# Mutating a minibinder against an alkylhydroperoxidase-like protein

The target, an alkylhydroperoxidase-like protein from Hyphomicrobiales: MIMKPRLNFYGQAPELTKALVALNKAVDECGLEKSLLHLIKLRASQINGCSFCVEMHSREARVDGETEQRLYLVSAWKESPLFTDRERAAFAWVEAVTKIADAGVPDELYEKALQHFSAEELTKLTVATGVINIWNRLCVSFHAIHPMPAANAA

The starting 65-residue binder: QSEEEEALERMEEILEEFEEELEELEEDDDDDDEDNRFDLLKMQDLYDNAKYQYDYFKQEYDESQ

The site combines a largely uncharged surface around target Y10, P14 and V21 with a charged patch including D28, K34, R59 and E60. Two binder helices lie against it.

Every structure and binding effect here is computed, not measured. Each variant is compared with the parent, the best design so far, and mutations are kept only where stated.

## 1. A50F

Binder A50, in helix 2, rests on target Y10. How would predicted affinity compare with phenylalanine here?

Prediction: Lower affinity. No reliable pose emerges, suggesting too little room for a ring beside target Y10.

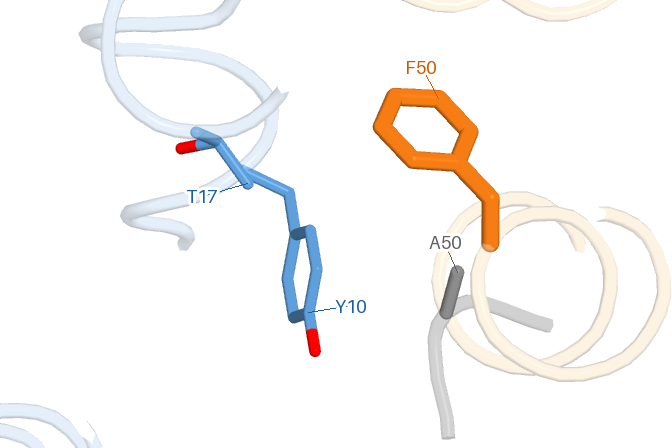
A50F near target Y10 and T17, with the old side chain gray, the new one orange and target residues blue. Only one of the repeated predictions is pictured each time, with dashes for its possible hydrogen bonds; some don't hold up in repeat predictions, and the text doesn't count them.

## 2. A7H

Binder A7, in helix 1, lies against target G11. How does A7H change modelled binding?

Prediction: It erodes binding. The binder's placement becomes uncertain; perhaps a rigid, polar ring fits poorly against the glycine.

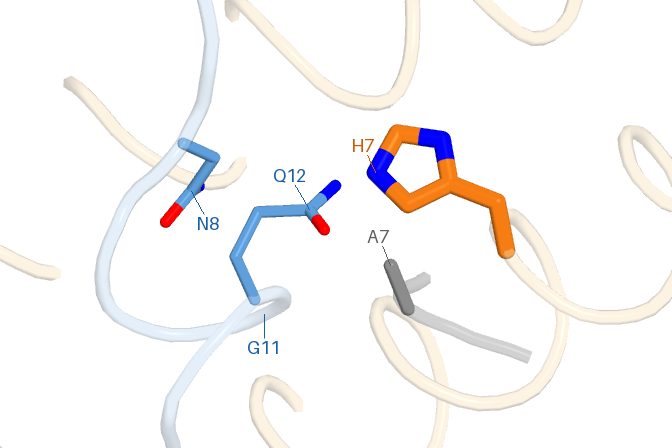
A7H near target N8, G11 and Q12.

## 3. R10M

Binder R10, in helix 1, touches target G11 and P14 and hydrogen-bonds to the G11 backbone. Is R10M expected to increase affinity?

Prediction: No change is expected. Methionine keeps only the contact with target P14, so the hydrogen bond seems dispensable.

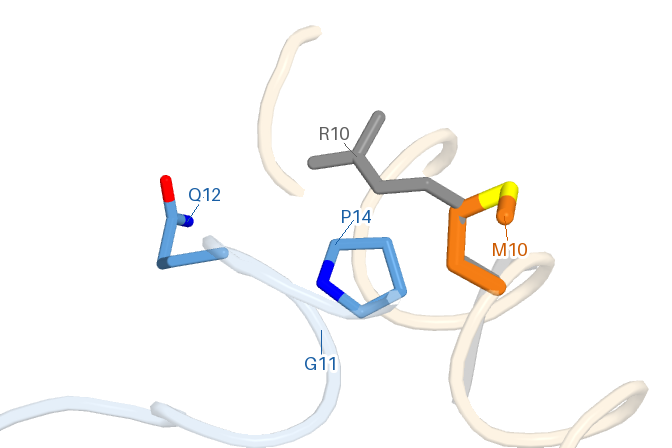
R10M near target G11, Q12 and P14.

## 4. A7T + D45E

Binder A7 touches target G11. Binder D45, in helix 2, contacts target M56 and E60 and forms a salt bridge with R59. Does A7T + D45E weaken the modelled interaction?

Prediction: Yes, it weakens it. No dependable pose remains to explain why, and either mutation could be responsible.

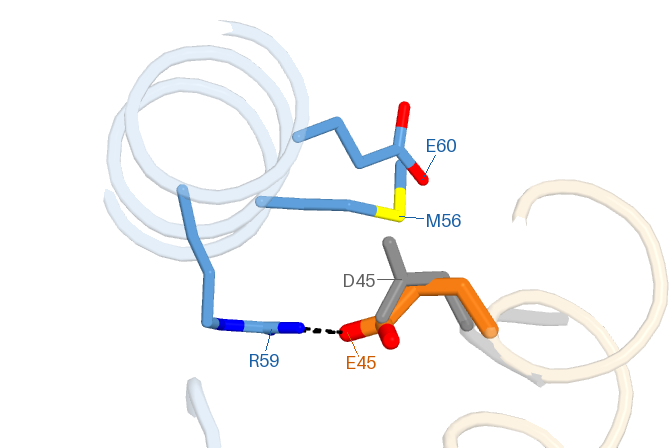
D45E near target M56, R59 and E60.

## 5. E17Q

Binder E17, in helix 1, forms a salt bridge with target K18. Should E17Q keep, gain or lose predicted binding?

Prediction: It likely keeps it. Glutamine only grazes target K18, suggesting that this charge pair contributes little.

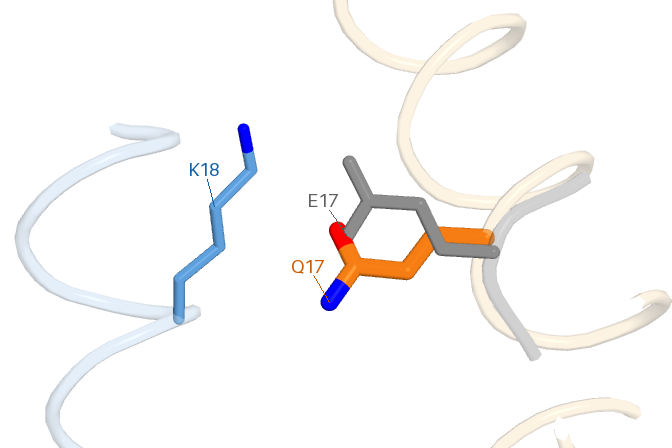
E17Q near target K18.

## 6. K42D

Binder K42, in helix 2, forms a salt bridge with target D28. How would predicted affinity compare with the charge reversed?

Prediction: Higher affinity. Aspartate pairs with target K41 and hydrogen-bonds to N24, while binder R37 gains a salt bridge with target D64. These gains apparently outweigh repulsion from nearby target D28 and E60. This variant becomes the parent.

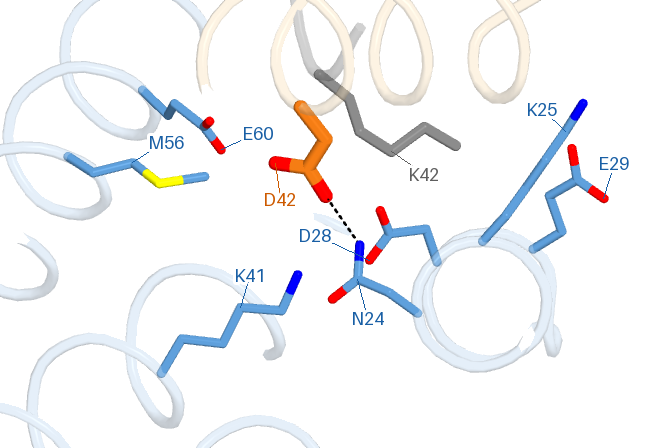
K42D near target N24, D28, K41 and E60.

## 7. A7I + M11H

In helix 1, binder A7 touches target G11, and binder M11 leans on target Y10. How does A7I + M11H change modelled binding?

Prediction: It boosts binding. Isoleucine covers target N8, G11 and Q12; histidine retains Y10 and hydrogen-bonds to N8. Wider coverage may explain the gain, though neither mutation can be credited alone. Both carry forward.

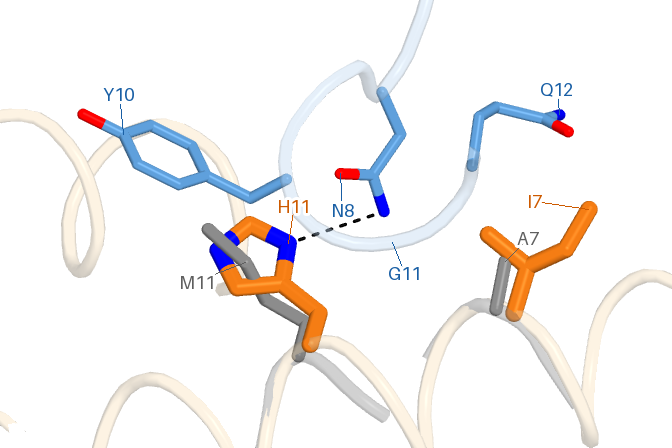
A7I + M11H near target N8, Y10, G11 and Q12.

## 8. R10G

Binder R10 still touches target P14 and hydrogen-bonds to the G11 backbone. Is R10G expected to increase affinity?

Prediction: No change is expected. Glycine scarcely reaches target P14, and binder D42 loses its salt bridge. As with methionine, the arginine appears optional.

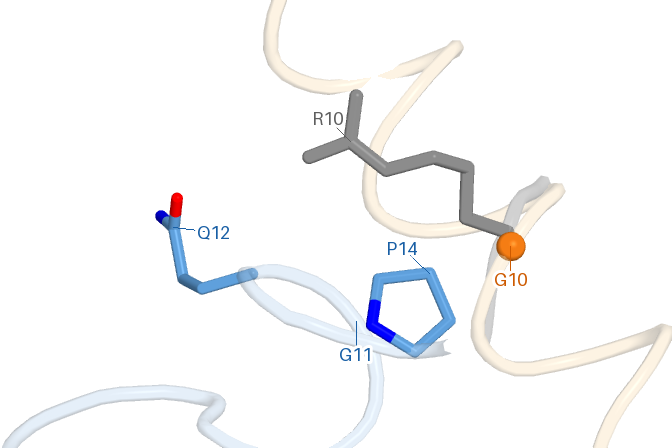
R10G near target G11, Q12 and P14.

## 9. I14Q + N49I

Binder I14, in helix 1, packs against target Y10, P14 and K18; binder N49, in helix 2, meets target F52. Does I14Q + N49I weaken the modelled interaction?

Prediction: Yes, greatly. Glutamine trades its packing for a hydrogen bond to target T17, while the new isoleucine touches target Y10 and F52. Lost hydrophobic contact at position 14 is a plausible cause, but N49I may contribute.

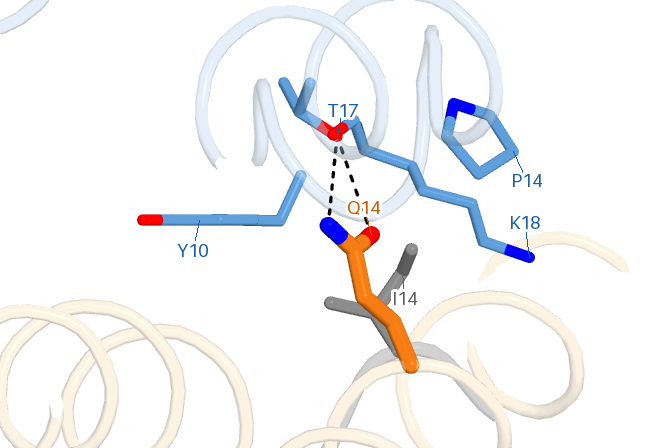
I14Q near target Y10, P14, T17 and K18.

## 10. D39S

Binder D39, in helix 2, sits close to target D28 and E29. Should D39S keep, gain or lose predicted binding?

Prediction: It likely gains. Serine hydrogen-bonds to target E29, and binder M43 settles against target V21 and K25. Replacing a repelled charge with a neutral hydroxyl probably helps. D39S joins the parent.

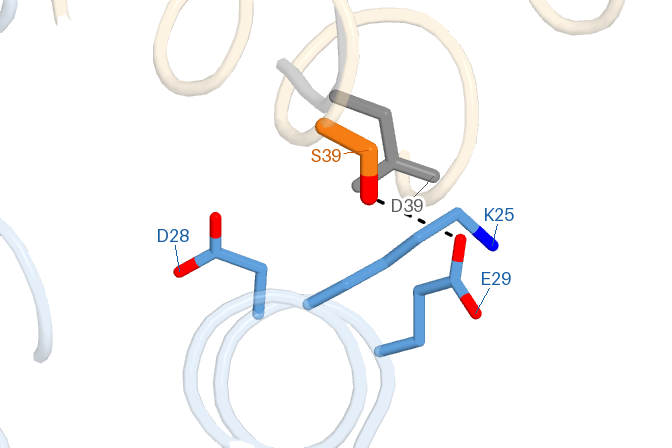
D39S near target K25, D28 and E29.

## 11. L46D

Binder L46, in helix 2, nestles against target M56 and W135. How would predicted affinity compare with aspartate here?

Prediction: Much lower affinity. The binder shifts, and aspartate instead touches target V21 and hydrogen-bonds to N24. A charge, costly to bury, probably cannot replace leucine's hydrophobic packing.

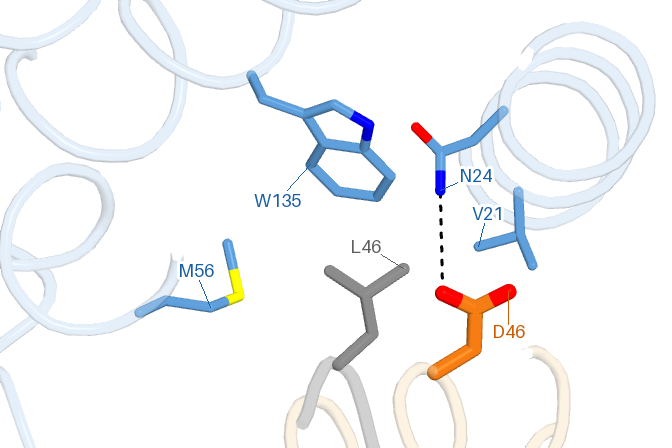
L46D near target V21, N24, M56 and W135.

## 12. L46F + Y56H

Binder L46 contacts target M56 and W135; farther along helix 2, binder Y56 rests on target K4 and P5. How does L46F + Y56H change modelled binding?

Prediction: It erodes binding. Histidine keeps both contacts, while phenylalanine retains target W135 but exchanges M56 for V21 and N24. The ring at position 46 may fit less well, although the mutations' effects cannot be separated.

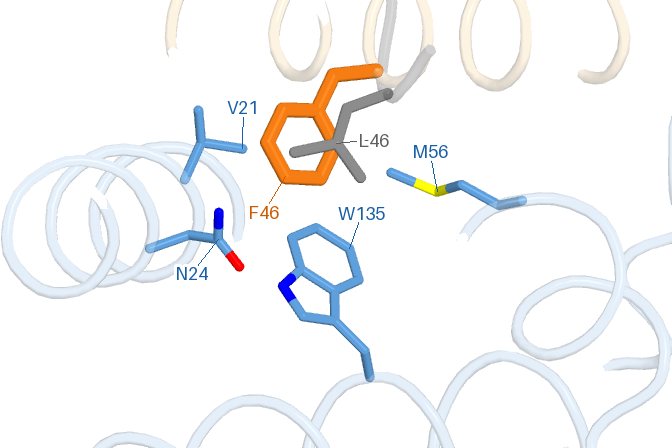
L46F near target V21, N24, M56 and W135.

## 13. R10M + Q53A

Binder R10 contacts target G11 and P14; binder Q53, in helix 2, lies across target F9 and Y10. Is R10M + Q53A expected to increase affinity?

Prediction: No, a large decrease is expected. Methionine touches target G11 and P14 without the hydrogen bond, and alanine reaches only target Y10. Since R10M was neutral in an earlier parent, shortening Q53 is the likelier cause.

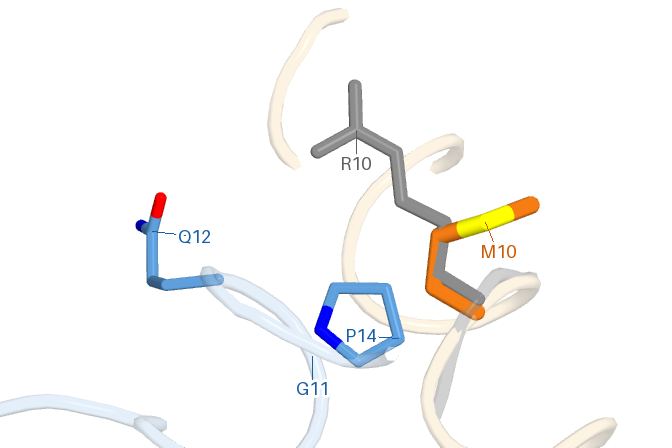
R10M near target G11, Q12 and P14.

## 14. F57W

Binder F57, in helix 2, packs against target loop residues P5, L7 and N8. Does F57W weaken the modelled interaction?

Prediction: Yes, severely. No trustworthy pose is found; the larger ring system may not fit against this loop.

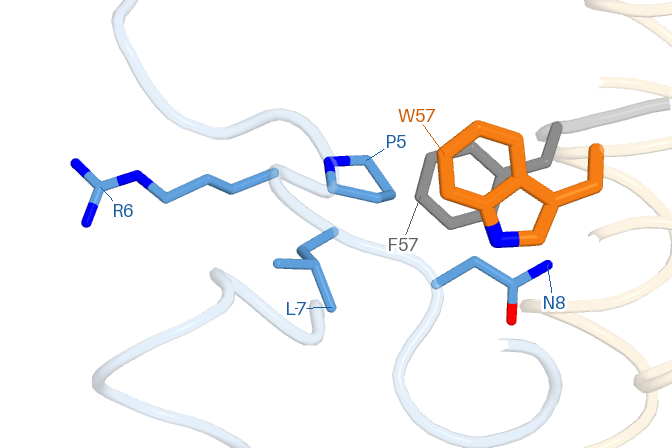
F57W near target P5, R6, L7 and N8, with the variant laid onto the parent's pose.

## 15. F38Y

Binder F38, in helix 2, sits among target D28, K34, L37 and H38. Should F38Y keep, gain or lose predicted binding?

Prediction: It likely gains. Tyrosine preserves those contacts and hydrogen-bonds to target K41. Its hydroxyl probably suits these polar surroundings at no cost in packing. F38Y is kept.

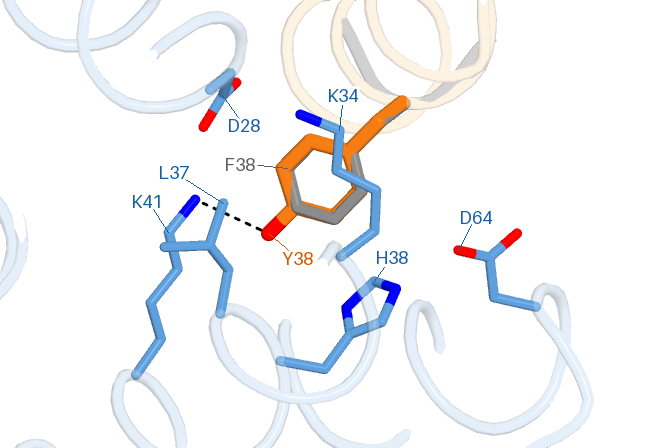
F38Y near target D28, K34, L37, H38 and K41.

## 16. D45N + F57W

Binder D45 touches target M56 and E60 and pairs with R59; binder F57 meets target P5, L7 and N8. How would predicted affinity compare for D45N + F57W?

Prediction: Much lower affinity. Asparagine hydrogen-bonds to target R59 and E60, and tryptophan touches K4 and P5. The binder shifts, pulling its I7 away from its partners. F57W could account for the loss, leaving D45N's effect unknown.

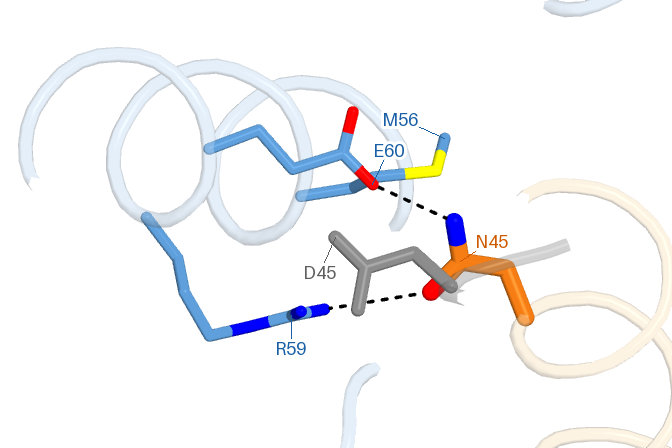
D45N near target M56, R59 and E60.

## 17. L25P

Binder L25, in helix 1, only brushes target K25 and E29. How does L25P change modelled binding?

Prediction: It sharply erodes binding. Proline makes no stable target contact, and binder F18, E21 and D35 each lose one. Lacking a backbone amide hydrogen, proline probably disrupts the helix that helps position them.

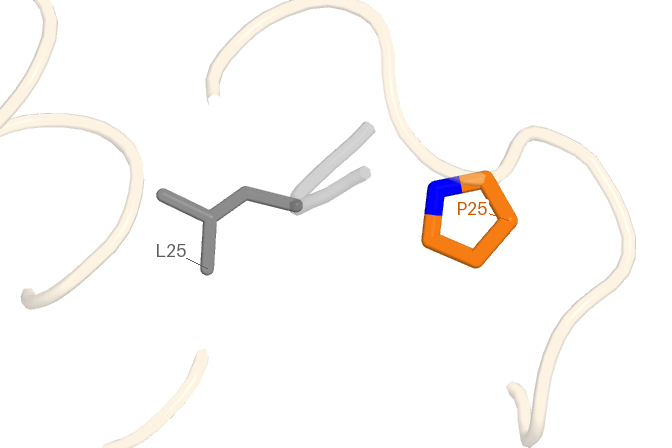
L25P, with the parent laid onto the new pose and no target residue close enough to draw.

## 18. F57W

Binder F57 still meets target P5, L7 and N8. With F38Y in the parent, is F57W alone expected to increase affinity?

Prediction: No, a large decrease is expected. Tryptophan touches only target P5, and binder Q53 loses target F9, again suggesting a poor fit at the loop.

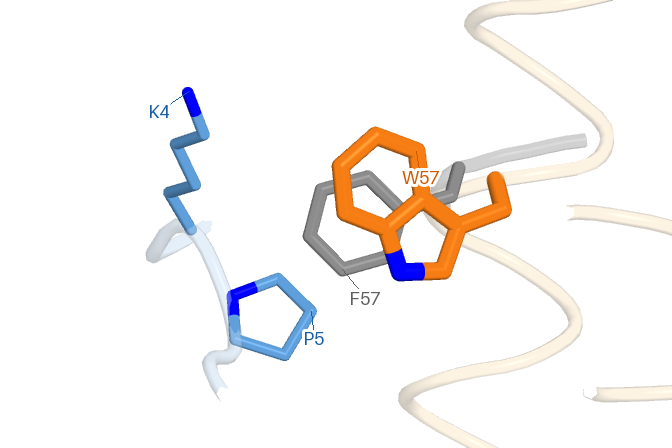
F57W near target K4 and P5, with the parent laid onto the new pose.

## 19. I14V + Y52L

Binder I14 contacts target Y10, P14 and K18; binder Y52, in helix 2, skims target P5 and I145. Does I14V + Y52L weaken the modelled interaction?

Prediction: No, it is essentially unaffected. Valine keeps the same partners, and leucine touches target P147. Preserved hydrophobic packing and a peripheral position 52 may explain the tolerance.

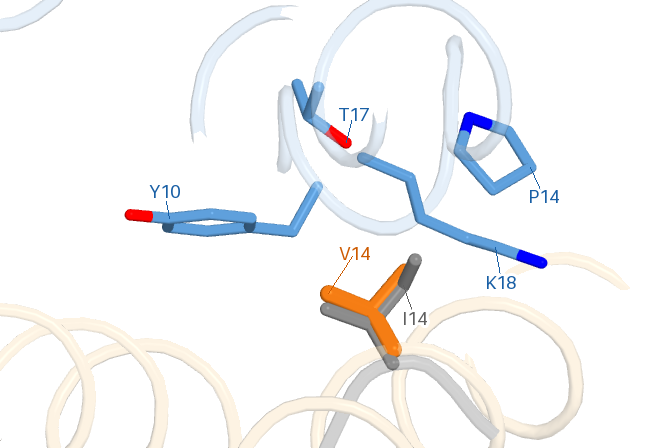
I14V near target Y10, P14, T17 and K18.

## The best design

Variant 15 is the best overall, carrying A7I + M11H + F38Y + D39S + K42D. Its modelled interface is confident, and it is predicted to bind far better than the start.

Its sequence: QSEEEEILERHEEILEEFEEELEELEEDDDDDDEDNRYSLLDMQDLYDNAKYQYDYFKQEYDESQ

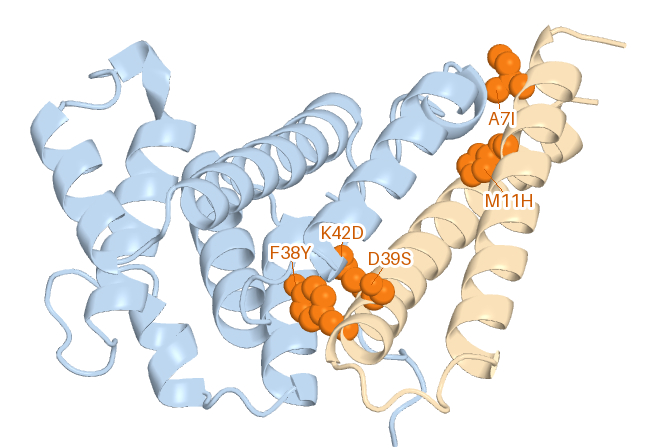
The final complex, with the target pale blue, the binder pale orange and side chains that differ from the start as orange spheres.

## What this target wants

The predictions favor well-fitted, uncharged side chains along the target's N-terminal region and hydrophobic surfaces: binder L46 against target M56 and W135, F57 against the P5–N8 loop, and a small A50 against Y10. Evidence from paired mutations also supports binder I7 with H11, isoleucine or valine at 14, and Q53 reaching target F9.

At the charged patch, they favor binder Y38 and D42 engaging target K41, and neutral S39 beside target E29. Binder R10 and E17 appear replaceable.

The predictions argue against histidine at binder position 7, a charge at 46, phenylalanine at 50, tryptophan at 57, an acid at 39, and proline at 25 in helix 1.